# Nanobody variants against a Streptomyces transcriptional regulator

Target, a *Streptomyces* transcriptional regulator or one domain of it: MAALDDPADPRAVLGAVLNEFLPLDEQRRSALRVFVAYYVRSLTDPALAEVFLHASQPLEQLVAGLIRQAGAAPGVDPGREADLLVSGVTGLGMDVLHGRRTLADVRTTLDHHLDRILPAR

Starting nanobody, numbered sequentially along the chain: QVQLQESGGGLVQAGGSLRLSCAASGSTFGIKVYGWYRQAPGKEREQVAGIFNGIPFYYADSVKGRFTISRDNDTVYLQMNSLKPEDTAVYYCAAARRLPTLLPGLADYWGQGTQVTVSS

This is the structural model for those sequences.
Amino acid sequence: MAALDDPADPRAVLGAVLNEFLPLDEQRRSALRVFVAYYVRSLTDPALAEVFLHASQPLEQLVAGLIRQAGAAPGVDPGREADLLVSGVTGLGMDVLHGRRTLADVRTTLDHHLDRILPAR
Amino acid sequence: QVQLQESGGGLVQAGGSLRLSCAASGSTFGIKVYGWYRQAPGKEREQVAGIFNGIPFYYADSVKGRFTISRDNDTVYLQMNSLKPEDTAVYYCAAARRLPTLLPGLADYWGQGTQVTVSS
């Protein structure tokens, strides 16, 4: 059974959420470009900033919940990890868009981190 | 091509409830993200709720604990409880193939909207 077809598998759901911010195909590449352009504009446009401020908090809460359900390693703070993962995956996705990093390197970095915080596969 | 049709709007007294529905039709496979937006007279459109692969990921602070987004196949719902006059607005369903597109208030597809009016 595929992990994506089982909503009780929090690790698979977490992977699916993070993969939305990686340019894995042309559709995801285009979506990430749109997101980044609006994010940058939001730094100087207060109305657009409000959109990002409210949307970002619920996503971090979802990610933190998924980390808890998947079995965080001792000493891991799911809330702080969620903050880092959401911001970090966006930055890594941008690095791929710029050509600074390869997609393979970024996926390896994410897998390394997830294995560290969620060692019970 | 995807079409979104909202229903369930209407007039309700404060403290009441309404359930909005959004039926998606056409080439709906691959749509991962749905959202509800609203626009009150004289105000900018705001995001109300979002759902990704059947999992709610976003609620506006003004509606948390009162509104619930859900999805059943190609129909998306917004259950609105404890309604206040401030909830009066046109409510729009929106859909996107990818999550990052919907987050800044952009979507691939939009419904025409359904009016919700909450009287004192």
């Amino acid at each position: 059974m595929a992990a994506l077809d089982d909503p009780a598998d929090p690790r698979a759901v977490l992977g699916a959420v993070l993969n939305e911010f990686l340019p894995l195909d042309e559709q995801r590449r285009s979506a990430l470009r749109v997101f980044v352009a609006y994010y940058v504009r939001s730094l100087t446009d207060p109305a657009l900033a409000e959109v990002f401020l409210h949307a970002s908090q619920p996503l971090e809460q979802l990610v933190a919940g998924l980390i808890r359900q998947a079995g965080a390693a001792p000493g891991v703070d799911p809330g702080r990890e969620a903050d880092l993962l959401v911001s970090g995956v966006t930055g890594l996705g941008m690095d791929v868009l710029h050509g600074r990093r390869t997609l393979a390197d970024v996926r390896t970095t994410l897998d390394h981190h997830l294995d560290r915080i969620l060692p019970a596969r | 091509q995807v079409q979104l049709q909202e229903s369930g709007g209407g007039l309700v007294q404060a403290g009441g409830s309404l359930r909005l529905s959004c039926a998606a039709s056409g080439s709906t496979f691959g749509i991962k993200v749905y959202g509800w937006y609203r626009q009150a007279p004289g105000k900018e459109r705001e995001q109300v709720a979002g759902i990704f692969n059947g999992i709610p990921f976003y609620y506006a602070d003004s509606v948390k604990g009162r509104f619930t987004i859900s999805r059943d196949n190609d129909t998306v719902y917004l259950q609105m409880n404890s309604l206040k006059p401030e909830d009066t607005a046109v409510y729009y369903c929106a859909a996107a193939r990818r999550l990052p597109t919907l987050l800044p208030g952009l979507a691939d597809y939009w419904g025409q909207g359904t009016q919700v009016t909450v009287s004192s």

All structures are computer models, and every effect on binding is predicted from them rather than measured.

## Y58E + L106I

Swapping in Y58E + L106I is predicted to leave the nanobody a far weaker binder. In the starting design, CDR2 residue Y58 lies against target H54, A55 and P58, and CDR3 residue L106 meets target Y38. The variant has no reliable pose, so either the new charge or the altered branching could be responsible. The starting design remains the parent sequence.

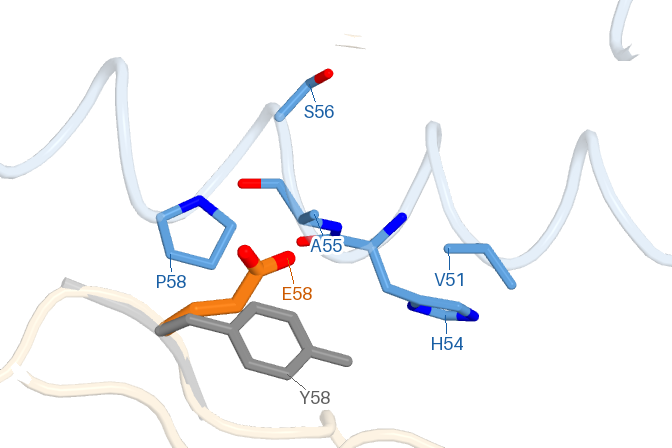
Y58E overlaid on the earlier pose near target H54, A55 and P58, with the old side chain gray, the new one orange and target residues blue. Here and below, any dashes link polar atoms that lie close in one sampled model; the description keeps to bonds found in a majority of the models.

## I55L + R98K

Compared with the parent sequence, I55L + R98K ranks far lower for predicted binding and is discarded. In CDR2, I55 contacts target V13 and L62. In CDR3, R98 forms a salt bridge with target E20 and rests against Q27, A31 and the like-charged R28. Both substitutions are conservative, yet no dependable pose emerges, suggesting that shape matters at one or both positions.

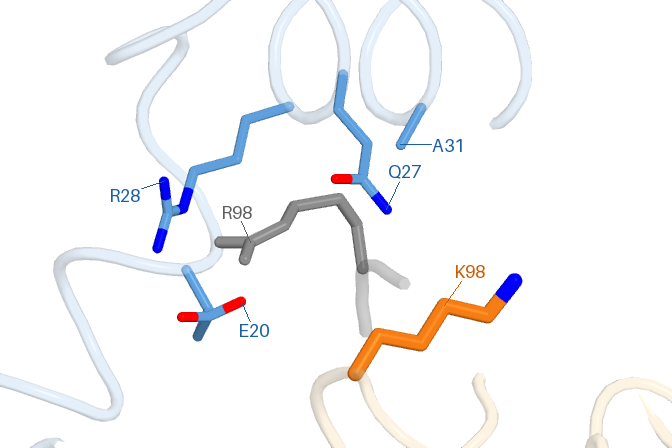
R98K with target E20, Q27, R28 and A31.

## T101I + G105Y

With T101I + G105Y, recognition of the target is expected to deteriorate sharply. These CDR3 positions only graze the target, T101 at A31 and G105 at V51. The variant cannot be placed with confidence and is dropped. Added bulk or the loss of glycine's flexibility may disturb the loop.

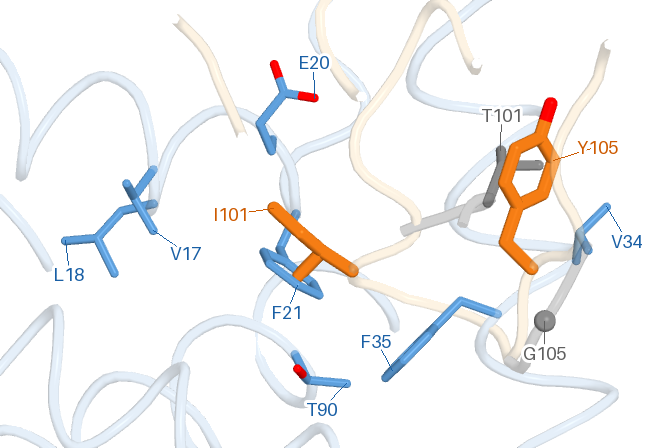
T101I + G105Y overlaid on the earlier pose near target F21, V34 and F35.

## I55Y + L99E

The prediction is that I55Y + L99E greatly weakens binding, and the parent sequence stands. CDR3 residue L99 lies against target E20 and hydrogen-bonds to it through the backbone. A glutamate here might be repelled, while tyrosine at 55 might crowd target V13 and L62. Without a trustworthy pose, these explanations cannot be separated.

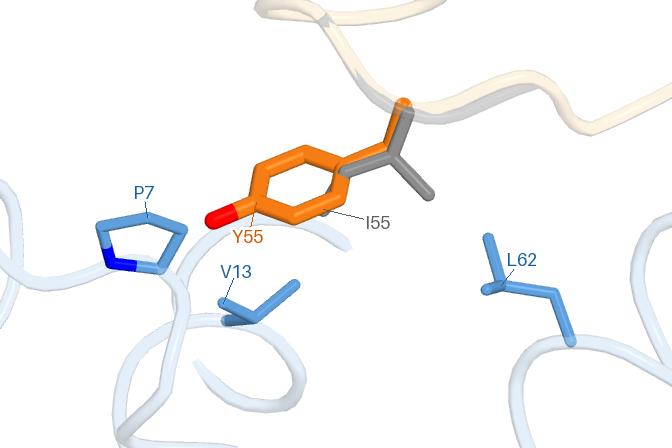
I55Y overlaid on the earlier pose near target P7, V13 and L62.

## L103V

Here L103V lowers predicted binding steeply and is not retained. L103, in CDR3, sits against the aromatic rings of target F21 and F35. Valine is also nonpolar but has one carbon fewer, and no convincing pose is found. It is probably too small to fill this site.

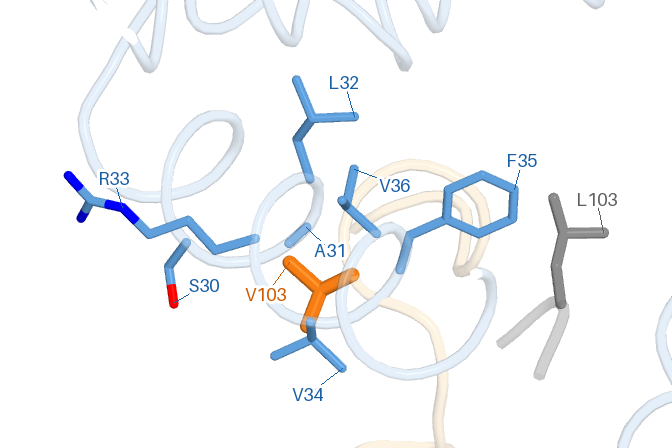
L103V overlaid on the earlier pose near target A31, V34 and F35.

## F57W

Introduced into the parent sequence, F57W boosts predicted binding. CDR2 residue F57 only brushes target P58, L59 and L62, whereas tryptophan settles against L59 and L62. The larger ring plausibly covers more of this hydrophobic surface, outweighing a lost contact between binder P100 and target A31. F57W joins the parent sequence.

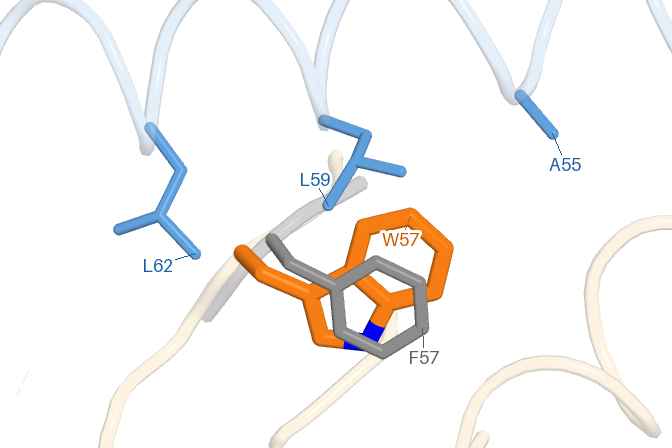
F57W with target A55, L59 and L62.

## P104L

Swapping in P104L is predicted to leave the nanobody about as good a binder as before. CDR3 residue P104 contacts target Y38 and F52, and leucine keeps these while also reaching V34 and F35. Binder W57, however, loses target L59, which may offset the gain. The substitution is not adopted.

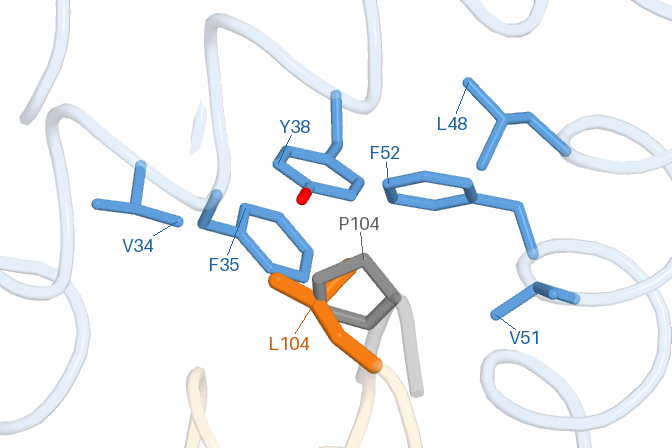
P104L with target V34, F35, Y38 and F52.

## L106G

Set against the parent sequence, L106G ranks far lower for predicted binding and is rejected. Glycine removes the side chain that rests on target Y38, and the model finds no reliable pose. The leucine probably supplies needed hydrophobic packing, steadies CDR3, or both.

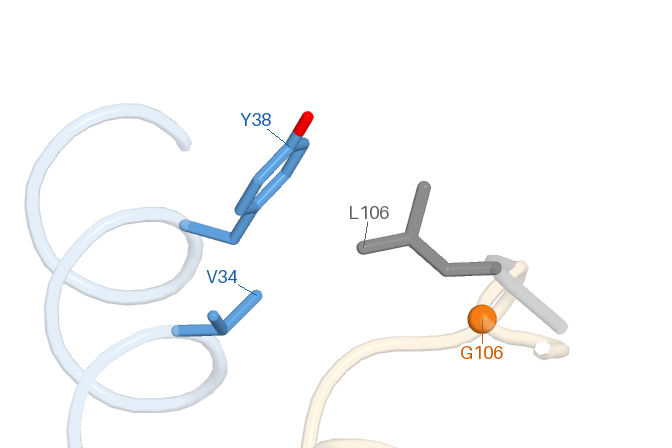
L106G overlaid on the earlier pose near target V34 and Y38.

## Y58I + T101V

With Y58I + T101V, predicted recognition of the target deteriorates severely, so neither is kept. In the current parent sequence, Y58 contacts target P58 and T101 skims target A31. Both substitutions replace a hydroxyl-bearing side chain with a purely aliphatic one. The resulting pose is too uncertain to show which matters.

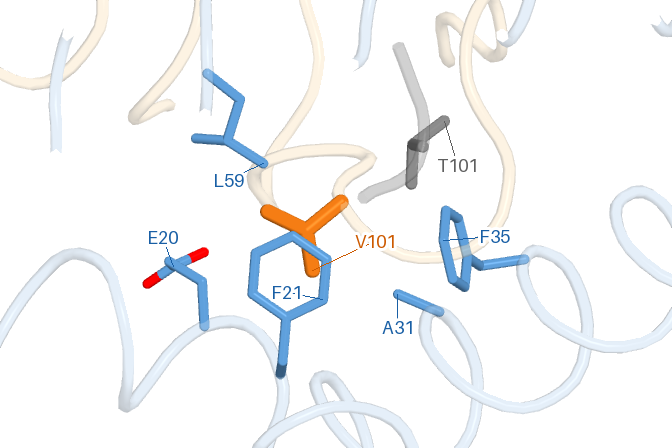
T101V overlaid on the earlier pose near target F21, A31 and F35.

## F52L + W57F

The models suggest that F52L + W57F greatly weakens binding, and the pair is set aside. Binder F52, in CDR2, covers target A16, V17 and E20, while W57 meets target L59 and L62. No credible pose remains. Since phenylalanine at 57 supported a pose in the starting design, F52L is the likelier cause of that loss.

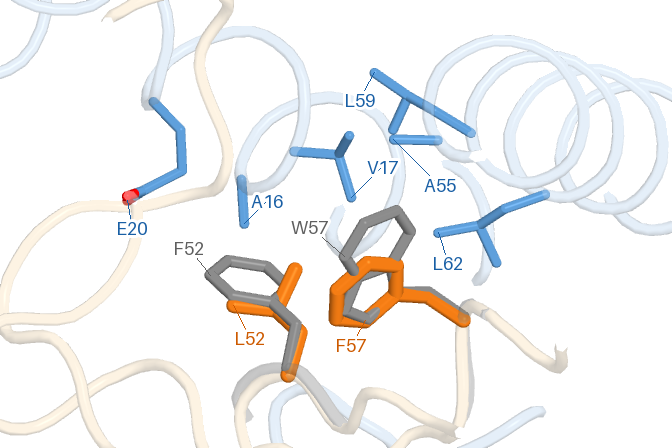
F52L + W57F overlaid on the earlier pose near target A16, V17, E20, L59 and L62.

## Y58G + L106E

Here Y58G + L106E lowers predicted binding drastically and is not carried forward. Tyrosine's packing against target P58 gives way to glancing contact with P58 and Q61. Glutamate at 106 loses target Y38 and finds no steady partner, consistent with a preference for leucine there.

The pose also shifts. Binder F52 loses target A16 and E20, binder I55 trades target V13 for L62, and binder L102 picks up target F35. The new contacts apparently do not compensate.

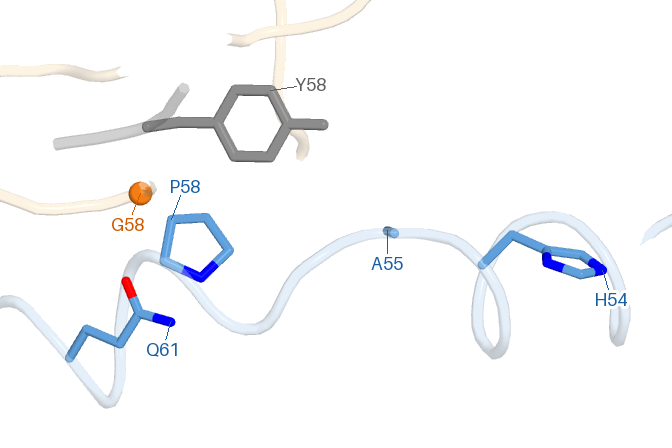
Y58G with target H54, A55, P58 and Q61.

## I55L + Y58L

Placed in the parent sequence, I55L + Y58L severely impairs predicted binding and is dropped. The original residues contact target V13 and P58, respectively, and the variant has no dependable pose. Both pairs containing I55L have fared poorly, but the partner substitution could account for each result.

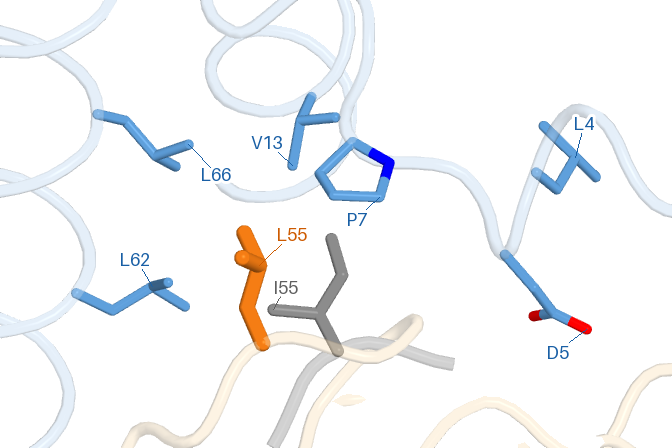
I55L with target L4, V13 and L62.

## L99I + P104L

Swapping in L99I + P104L is expected to leave the nanobody a weaker binder, and the parent sequence is unchanged. I99 keeps the backbone hydrogen bond and packing with target E20 and adds F21, while L104 again reaches target V34, F35, Y38 and F52. Elsewhere, binder W57, R98 and L106 lose target L59, Q27 and Y38, respectively.

P104L alone was roughly neutral, which points to L99I, at least in this combination. Branching closer to the backbone may reposition the loop.

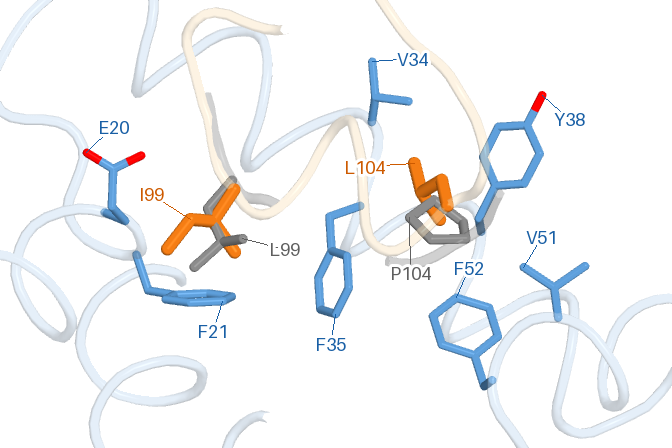
L99I + P104L with target E20, F21, F35, Y38 and F52.

## F52L

Relative to the parent sequence, F52L ranks far lower for predicted binding and is not kept. Even with W57 present, removing the binder's ring from target A16, V17 and E20 leaves no reliable pose. This stretch of helix seems to need a broad, flat partner that leucine cannot provide.

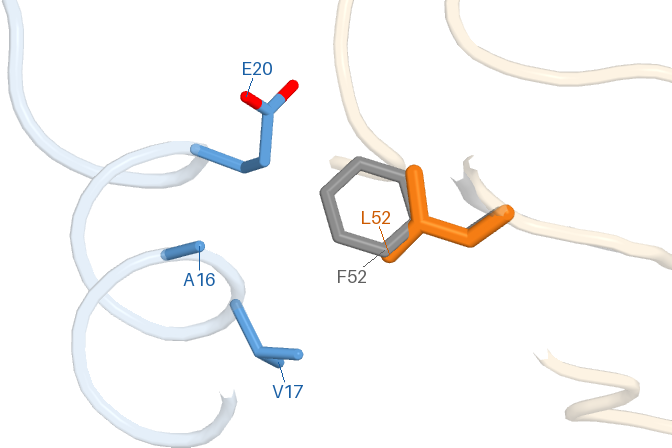
F52L overlaid on the earlier pose near target A16, V17 and E20.

## F52R + P100F

With F52R + P100F, recognition of the target is predicted to deteriorate markedly, and both are discarded. Arginine could in principle pair with target E20, but it removes the ring beside A16 and V17. Phenylalanine adds bulk where CDR3 residue P100 fits against target E20, F21 and F35. No convincing pose forms, and either change could be responsible.

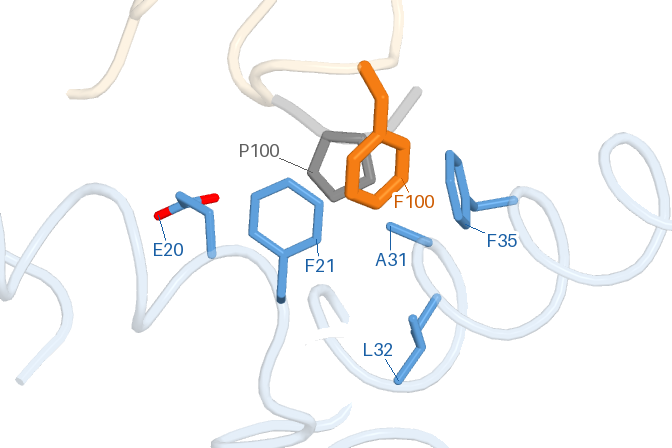
P100F with target E20, F21, A31 and F35.

## R97K + P104V

The prediction is that R97K + P104V strengthens binding, and both enter the parent sequence. At CDR3 position 97, lysine retains arginine's contact with target Q27. V104 keeps target Y38 and F52 and adds F35, although binder I55 loses target V13. Valine may suit this aromatic cluster, but leucine also reached F35 without a net benefit, and neither new substitution is tested alone.

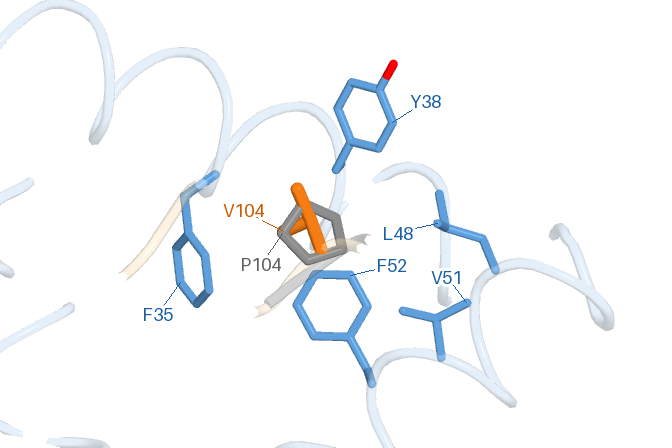
P104V with target F35, Y38 and F52.

## Y58K + L103I

Here Y58K + L103I raises predicted binding, and both are carried forward. K58 preserves tyrosine's contact with target P58, lies along H54 and hydrogen-bonds to the H54 backbone. Lysine's long chain and terminal amine may suit a site that offers both packing and a carbonyl acceptor.

I103 retains target F21 and F35, suggesting that the earlier valine was limited by size rather than branching. Binder I55 also regains target V13. The gain cannot be assigned to either substitution alone.

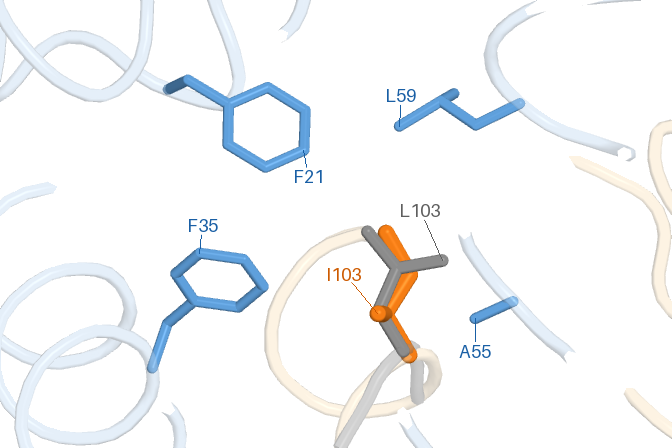
L103I with target F21, F35, A55 and L59.

## P100L + L102Y

Added to the parent sequence, P100L + L102Y leaves predicted binding essentially unaltered and is not adopted. L100 keeps proline's contacts with target E20, F21 and F35 and extends to A31 and L32. CDR3 position 102 has no steady target contact as either leucine or tyrosine. Binder W57 gains target L62 and binder T101 gains target A31 and V34, but binder I103 loses target F21. More extensive contact thus brings no computed benefit.

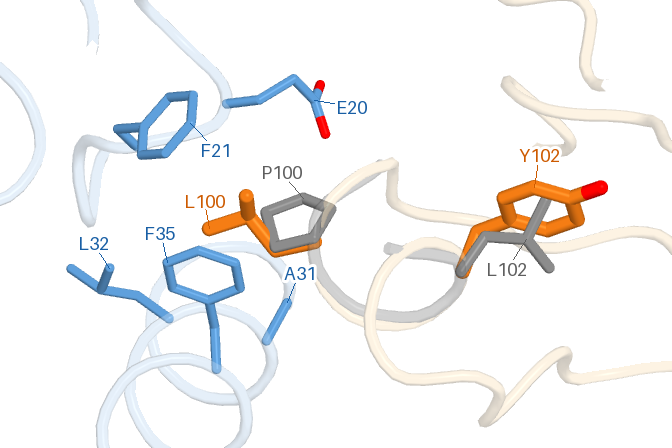
P100L + L102Y with target E20, F21, A31, L32 and F35.

## Final design

The best design carries F57W + Y58K + R97K + L103I + P104V. Its modelled interface is confident, and its predicted binding is far better than that of the starting nanobody.

Final sequence: QVQLQESGGGLVQAGGSLRLSCAASGSTFGIKVYGWYRQAPGKEREQVAGIFNGIPWKYADSVKGRFTISRDNDTVYLQMNSLKPEDTAVYYCAAAKRLPTLIVGLADYWGQGTQVTVSS

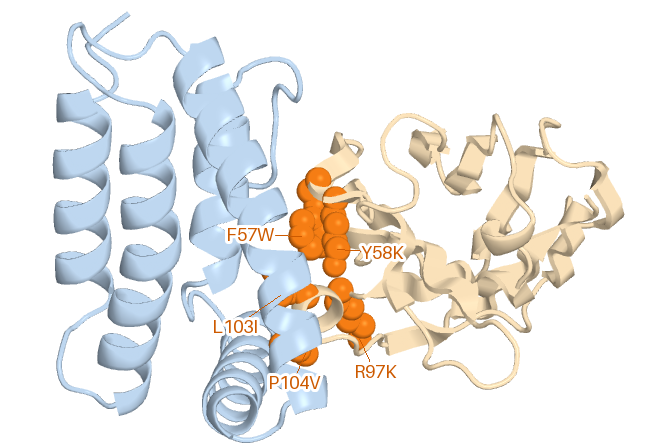
The final complex, with the target pale blue, the binder pale orange and the side chains that differ from the start as orange spheres.

## What the predictions favor

The predictions favor a largely hydrophobic interface, built from CDR2 and CDR3 against the target's helices. In CDR2, they favor an aromatic F52 over target A16, V17 and E20, with I55 beside V13. Tryptophan at 57 is the only gain traced to a single substitution, although its target partners change from L59 and L62 to A55 and P58 in the final model. Lysine at 58 offers both packing and a hydrogen bond to the target H54 backbone.

In CDR3, the favored design presents nonpolar side chains to the target's aromatic residues: P100 and a leucine or isoleucine at 103 against F21 and F35, V104 against F35, Y38 and F52, and L106 against Y38. Target E20 anchors the polar contacts, through a salt bridge with binder R98 and a hydrogen bond with the L99 backbone. Binder K97 lies against target Q27.

The clearest changes to avoid are leucine at 52, valine at 103 and glycine at 106, each of which sharply lowers predicted binding on its own. Isoleucine at 99 also appears unfavorable. The substitutions tried at 55, 98, 101 and 105, and the new glutamates, fare poorly only as members of pairs, so that evidence is weaker. Leucine at 100 or 104 widens contact without a predicted gain, suggesting that fit across both loops matters more than added surface.